# Designing a minibinder against Staphylococcus TsaE

The target is the tRNA threonylcarbamoyladenosine biosynthesis protein TsaE from Staphylococcus.

Target sequence: MIRIKNLDEMNHFADILVKHLHARDVILLNGDLGAGKTTLTQFIGKHLGVKRNINSPTFNIIKSYRGSNIKLHHMDCYRLEDSDEDLGFDEYFEDEAITVIEWSQFIQDLLPQEQLTINIKTVNETTRDIVIQAIGEHYNLIKEAVEHEITFN

Starting binder: DEEVEMLKRQFRGLAYAPAGNIEVFVFRDDQGRLLLAALESDEDGEVIVVMLYGPYRNPEEIEEALEEIAADMEEEDRESAREAIEEVLEQLQ

All structures here are computed, and every effect on binding is a prediction that no experiment has checked.

## The binder's fourth strand

Round 1. Binder V49, on strand 4, rests against target R52, K63 and Y65. What does V49E do?

Prediction: It underperforms the starting design in silico and is dropped. The binder shifts, and E49 touches only R52. Despite the positive charges nearby, this site probably prefers a compact, nonpolar side chain.

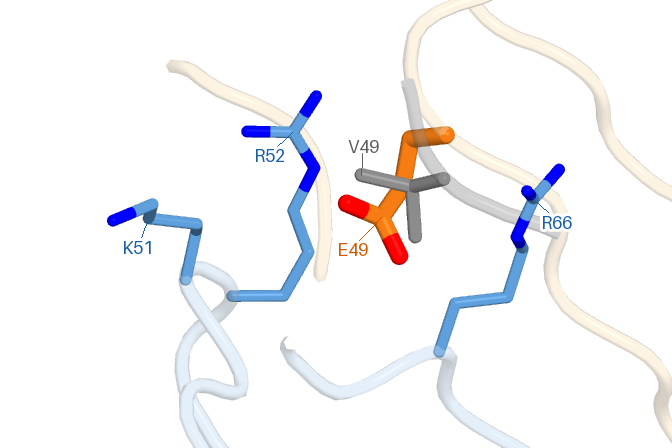
V49E near target K51, R52 and R66, with the old binder overlaid on the new pose (old side chain gray, new orange, target blue). Each close-up shows one of several predicted models, with close polar atoms joined by dashes; the discussion ignores those that don't recur across predictions.

Round 2. Binder M51 lies against target K63, while L52 pairs with and touches target I62 and hydrogen-bonds to N60. How do M51T and L52Y fare?

Prediction: The pair underperforms in silico. T51 touches N60 and K63, and Y52 reaches target Y92 but loses the N60 bond. Neither substitution can be blamed alone.

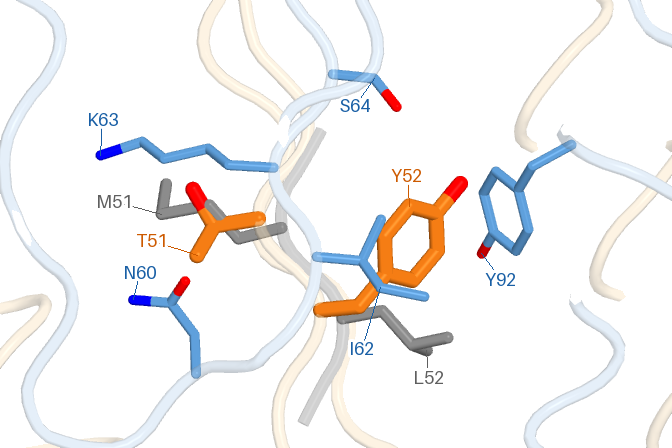
M51T and L52Y with target N60, I62, K63 and Y92.

Round 3. What if the same residues, facing target K63 and I62, both turn aromatic through M51F and L52F?

Prediction: This design also underperforms in silico. F51 stays against K63, while F52 gains target I61 and Y92 but gives up the N60 bond. Extra contacts evidently need not mean a better fit.

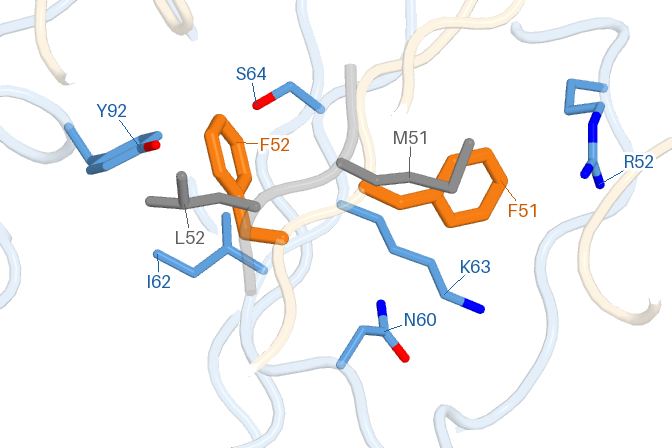
M51F and L52F with target N60, I62, K63 and Y92.

Round 4. Binder M51 touches target K63, and D72, on helix 2, grazes target N55, P57 and K63. What follows from M51W with D72L?

Prediction: In silico, it underperforms by a wide margin. W51 still meets only K63, and L72 makes no lasting contact. Either added bulk or lost charge could be responsible.

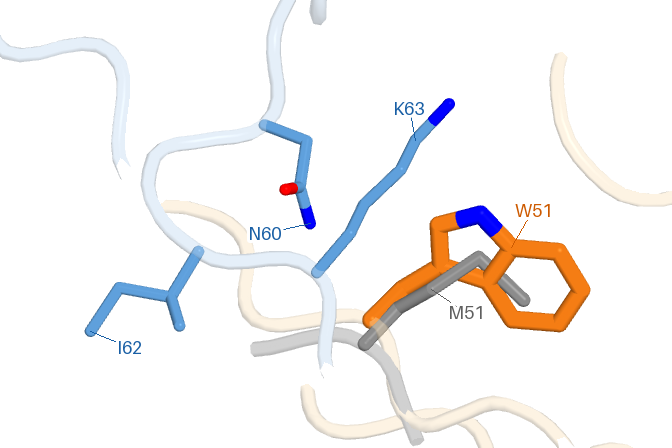
M51W beside target N60, I62 and K63.

Round 5. Binder V49 sits against target R52, K63 and Y65, and helix 2's E64 against target F59. What comes of V49W with E64M?

Prediction: The combination underperforms in silico. W49 trades K63 for target R66, and M64 leaves F59. The binder moves and its I48 loses a backbone bond to R66, suggesting that the large ring disturbs strand pairing.

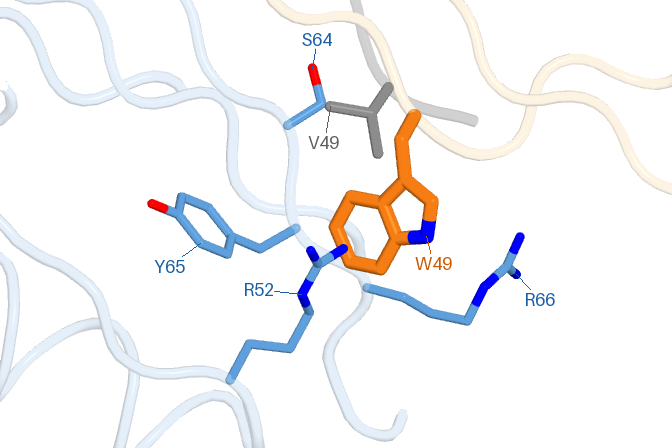
V49W with target R52, Y65 and R66, the old binder overlaid on the new pose.

## Contacts around the paired strands

Round 6. Binder E40, on strand 3, forms a salt bridge with target R52, while helix 2's E68 touches target P57 and F59 and bonds to the T58 and F59 backbone. What do E40K and E68V do?

Prediction: The design roughly matches the running best in silico and is not kept. K40 puts a positive charge beside R52, and V68 retains only F59. The contacts do not explain why this is tolerated.

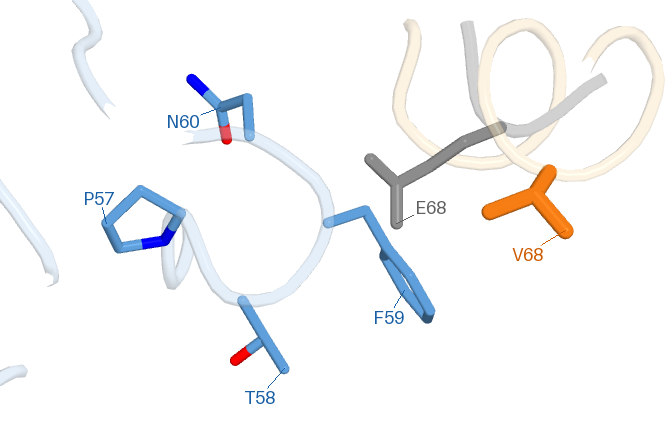
E68V beside target P57, T58, F59 and N60.

Round 7. Binder G54, in the loop after strand 4, skims target I61, R79 and L87. How does G54L fare?

Prediction: It underperforms in silico. L54 meets target I61, L80 and L87, but the binder shifts and its P55 loses L87. The loop may need glycine's small size or backbone freedom.

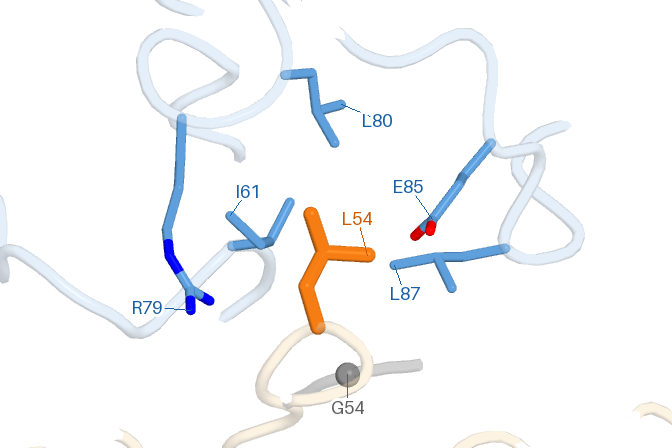
G54L among target I61, R79, L80, E85 and L87.

Round 8. Binder I48 leans on target R52 and pairs with the R66 backbone, while G54 lies near target I61, R79 and L87. What about I48E with G54F?

Prediction: The design underperforms severely in silico. No reliable bound arrangement emerges, so contacts cannot explain the result or separate the substitutions.

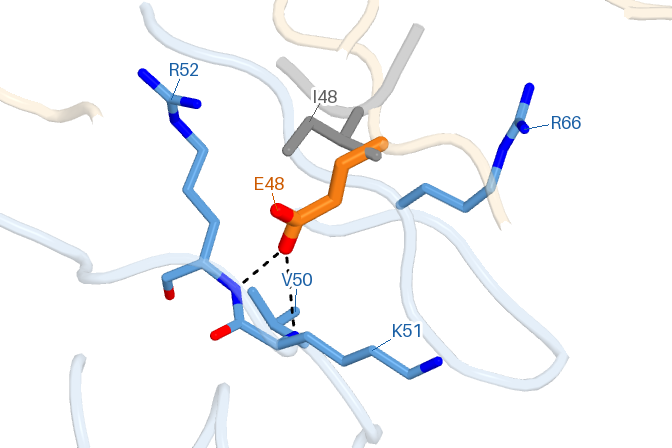
I48E with target V50, K51, R52 and R66.

Round 9. Binder loop residue V47 only brushes target R66. What does V47I change?

Prediction: It comes out about level in silico and is not adopted. I47 is just as marginal a contact, so the extra carbon probably has little to rest against.

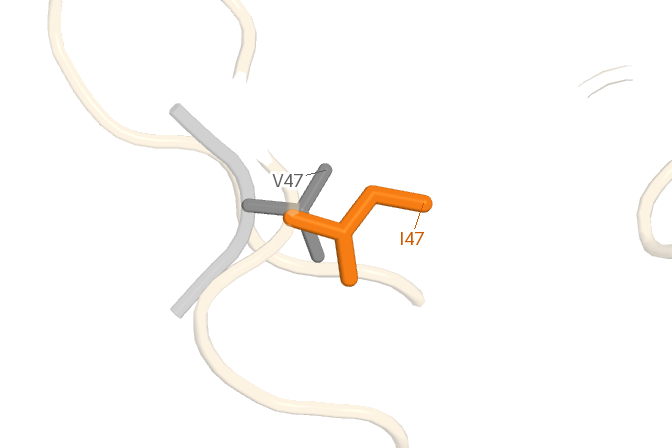
V47I, with no target residue near enough to draw.

Round 10. Binder loop residue E46 forms a salt bridge with target R66, and G54 skims target I61, R79 and L87. How do E46I and G54A fare?

Prediction: Together they underperform heavily in silico. I46 hardly reaches R66, and A54 has no stable partner. In the shifted complex, binder D42 and I48 also lose their bonds to R66. Either substitution could have unseated the strand.

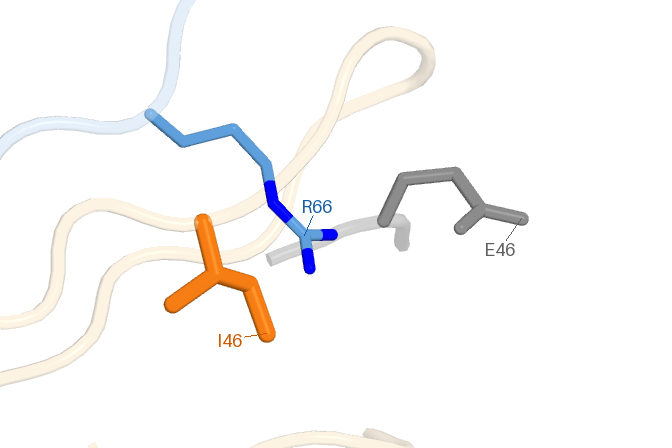
E46I beside target R66, the old binder overlaid on the new pose.

Round 11. Binder V49 contacts target R52, K63 and Y65. What does V49W do alone?

Prediction: It greatly underperforms in silico. W49 keeps R52 and Y65 but loses K63 as the binder moves. With the substitution isolated, the likely explanation is that tryptophan is too large for this site.

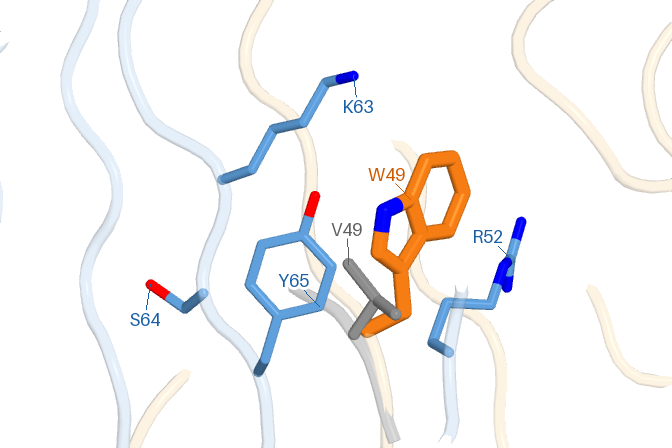
V49W with target R52, K63, S64 and Y65.

Round 12. Binder E40 pairs its charge with target R52, and M51 rests on target K63. What follows from E40V with M51E?

Prediction: Performance in silico is about unchanged, and the starting design remains the running best. V40 scarcely touches R52, while E51 adds a salt bridge to K63. The gain may offset the loss.

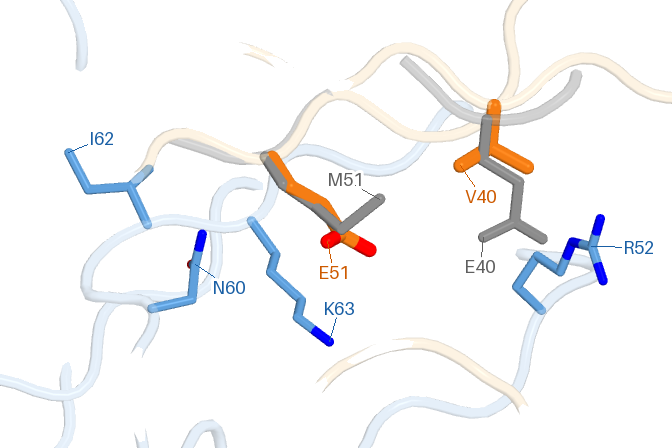
E40V and M51E with target R52, N60, I62 and K63.

## The strand's ends and the flanking helices

Round 13. Binder I48 contacts target R52 and the R66 backbone, and E68 holds the target loop from P57 to F59. What do I48P and E68R do?

Prediction: The pair underperforms drastically in silico, and the binder cannot be placed with confidence. Proline lacks the amide hydrogen used in strand pairing, a plausible cause, though arginine may contribute too.

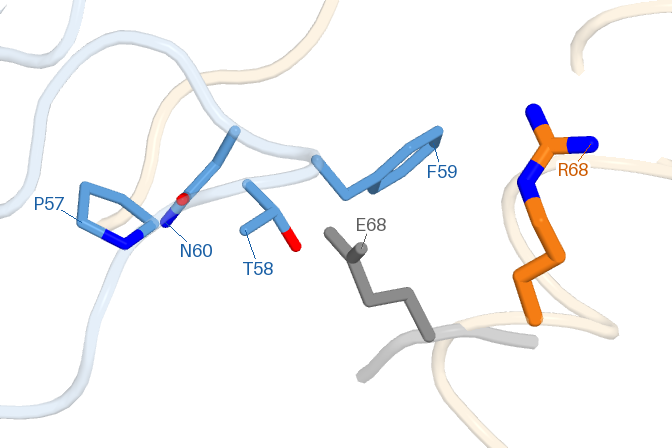
E68R with target P57, T58, F59 and N60.

Round 14. Binder P55, in the loop after strand 4, lies against target E85 and L87. How does P55L fare?

Prediction: It outperforms the starting design by a wide margin in silico and becomes the running best. L55 keeps the same partners. On binder helix 1, M6 now touches target E91 and Y92, and R9 forms a salt bridge with E91. Removing proline's constraint may let that helix settle against the target.

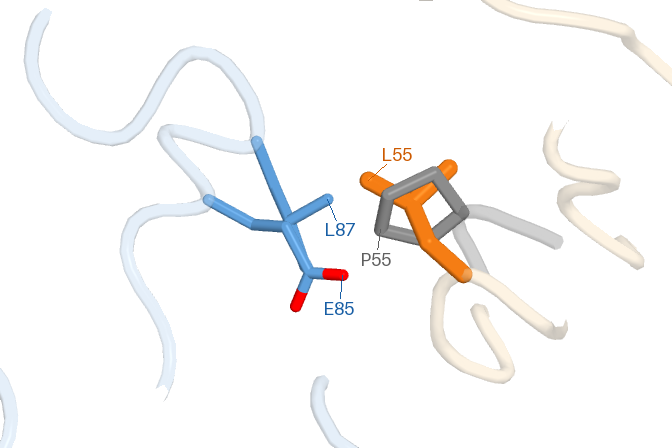
P55L beside target E85 and L87.

Round 15. Binder E40 bridges to target R52, and strand 4's Y53 rests on target F59 and N60. What happens on adding E40R and Y53H?

Prediction: In silico, the result underperforms the running best by far. R40 faces a like charge in R52, and H53 leaves F59 and N60, merely grazing target E85. Since round 6 tolerated a positive charge at 40, losing tyrosine is the likelier cause, though it is not tested alone.

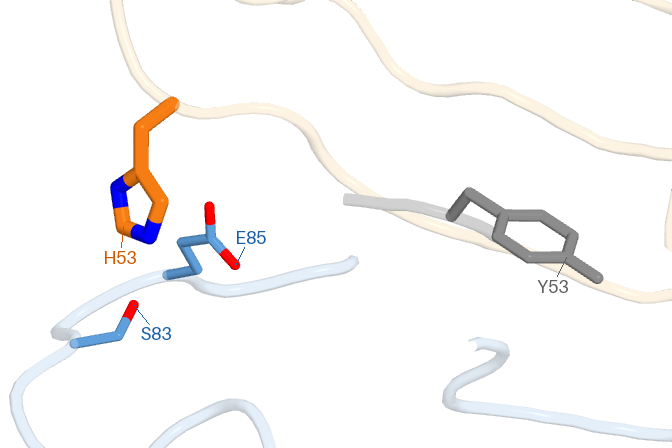
Y53H with target S83 and E85, the old binder overlaid on the new pose.

Round 16. In the running best, binder D72 hydrogen-bonds to target N55 and forms a salt bridge with K63. What does D72N do?

Prediction: It underperforms in silico and is discarded. N72 holds neither partner. Asparagine is about the size of aspartate, so the negative charge probably matters.

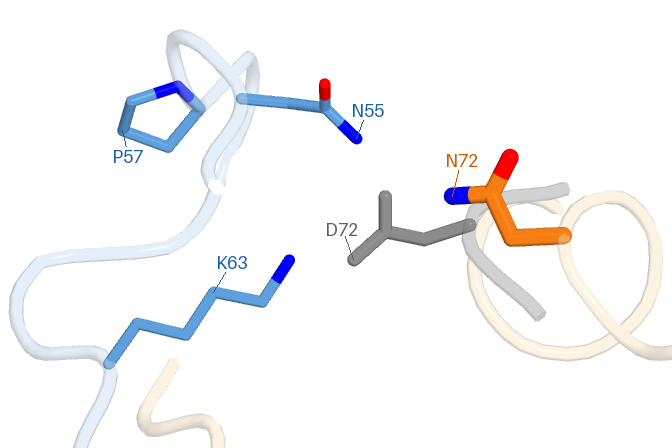
D72N near target N55, P57 and K63.

Round 17. Binder Q10, on helix 1, bonds to the backbone of target G88, while E68 contacts the target loop from P57 to N60. What comes of Q10N with E68H?

Prediction: The design about ties the running best in silico and is set aside. N10 bonds to target E91 instead, and H68 touches only F59. As in round 6, the glutamate's hydrogen bonds appear dispensable.

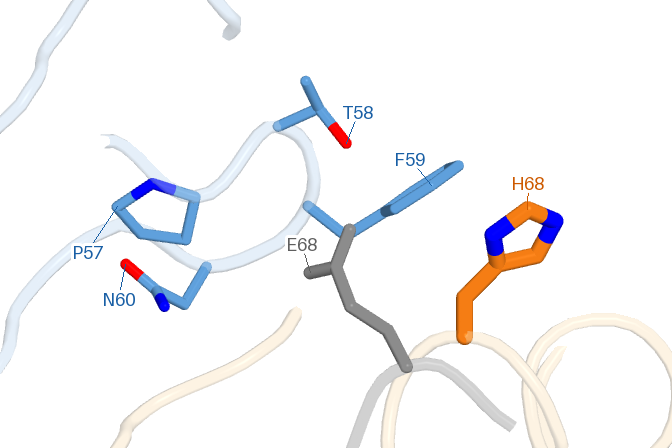
E68H beside target P57, T58, F59 and N60.

Round 18. Binder D29, on strand 2, has no lasting target contact, and E68 bonds to the backbone of target T58, F59 and N60. How do D29T and E68N fare?

Prediction: The pair outperforms the running best in silico, and both are kept. T29 touches and hydrogen-bonds to target E85, which binder Q31 now also meets, while N68 rests only on F59. Removing a negative charge near E85 may help, but neither substitution is tested separately.

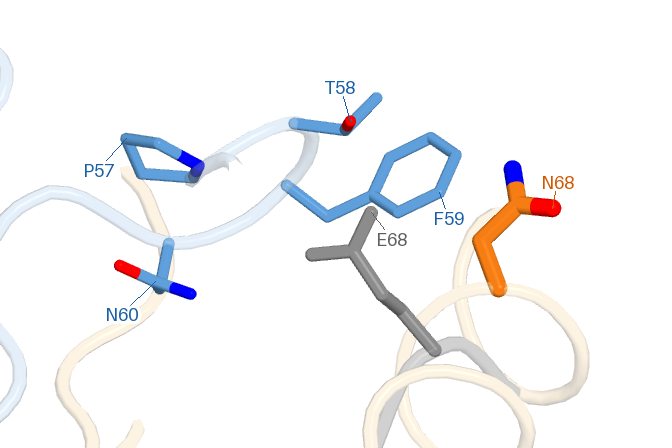
E68N beside target P57, T58, F59 and N60.

## The whole interface

The best design overall carries D29T, P55L and E68N, and it far outperforms the start in silico, with a confidently predicted interface.

Final binder: DEEVEMLKRQFRGLAYAPAGNIEVFVFRTDQGRLLLAALESDEDGEVIVVMLYGLYRNPEEIEEALENIAADMEEEDRESAREAIEEVLEQLQ

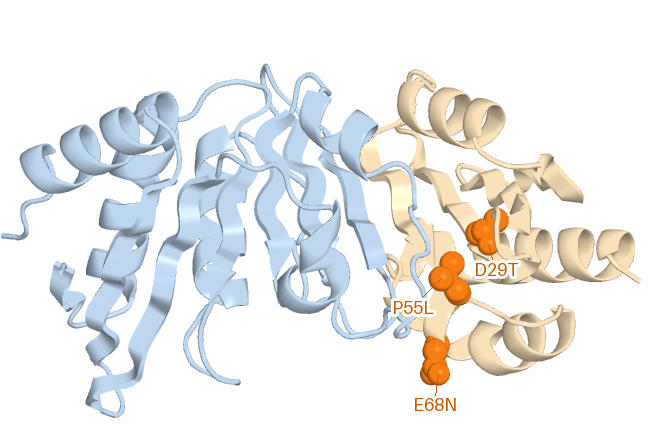
The final complex, with the target pale blue, the binder pale orange and the substituted side chains as orange spheres.

The predictions favor a binder whose strand 4 pairs with the target backbone: I48 with target R66, V50 with S64, and L52 with I61 and I62. Along that strand they favor a compact, nonpolar V49 against target R52, K63 and Y65, and probably tyrosine at 53 against target F59 and N60. The following loop does best with glycine at 54 and leucine at 55, the clearest single gain, which comes with helix 1 meeting target E91 and Y92.

Around this core, the models favor an acidic side chain at binder position 72 and, as a pair, neutral polar ones at 29 and 68. Position 40 appears more forgiving. They disfavor glutamate or tryptophan at 49 and replacing G54. On evidence from combined substitutions only, it also seems best to avoid aromatic rings at 51 and 52, and proline or glutamate at 48.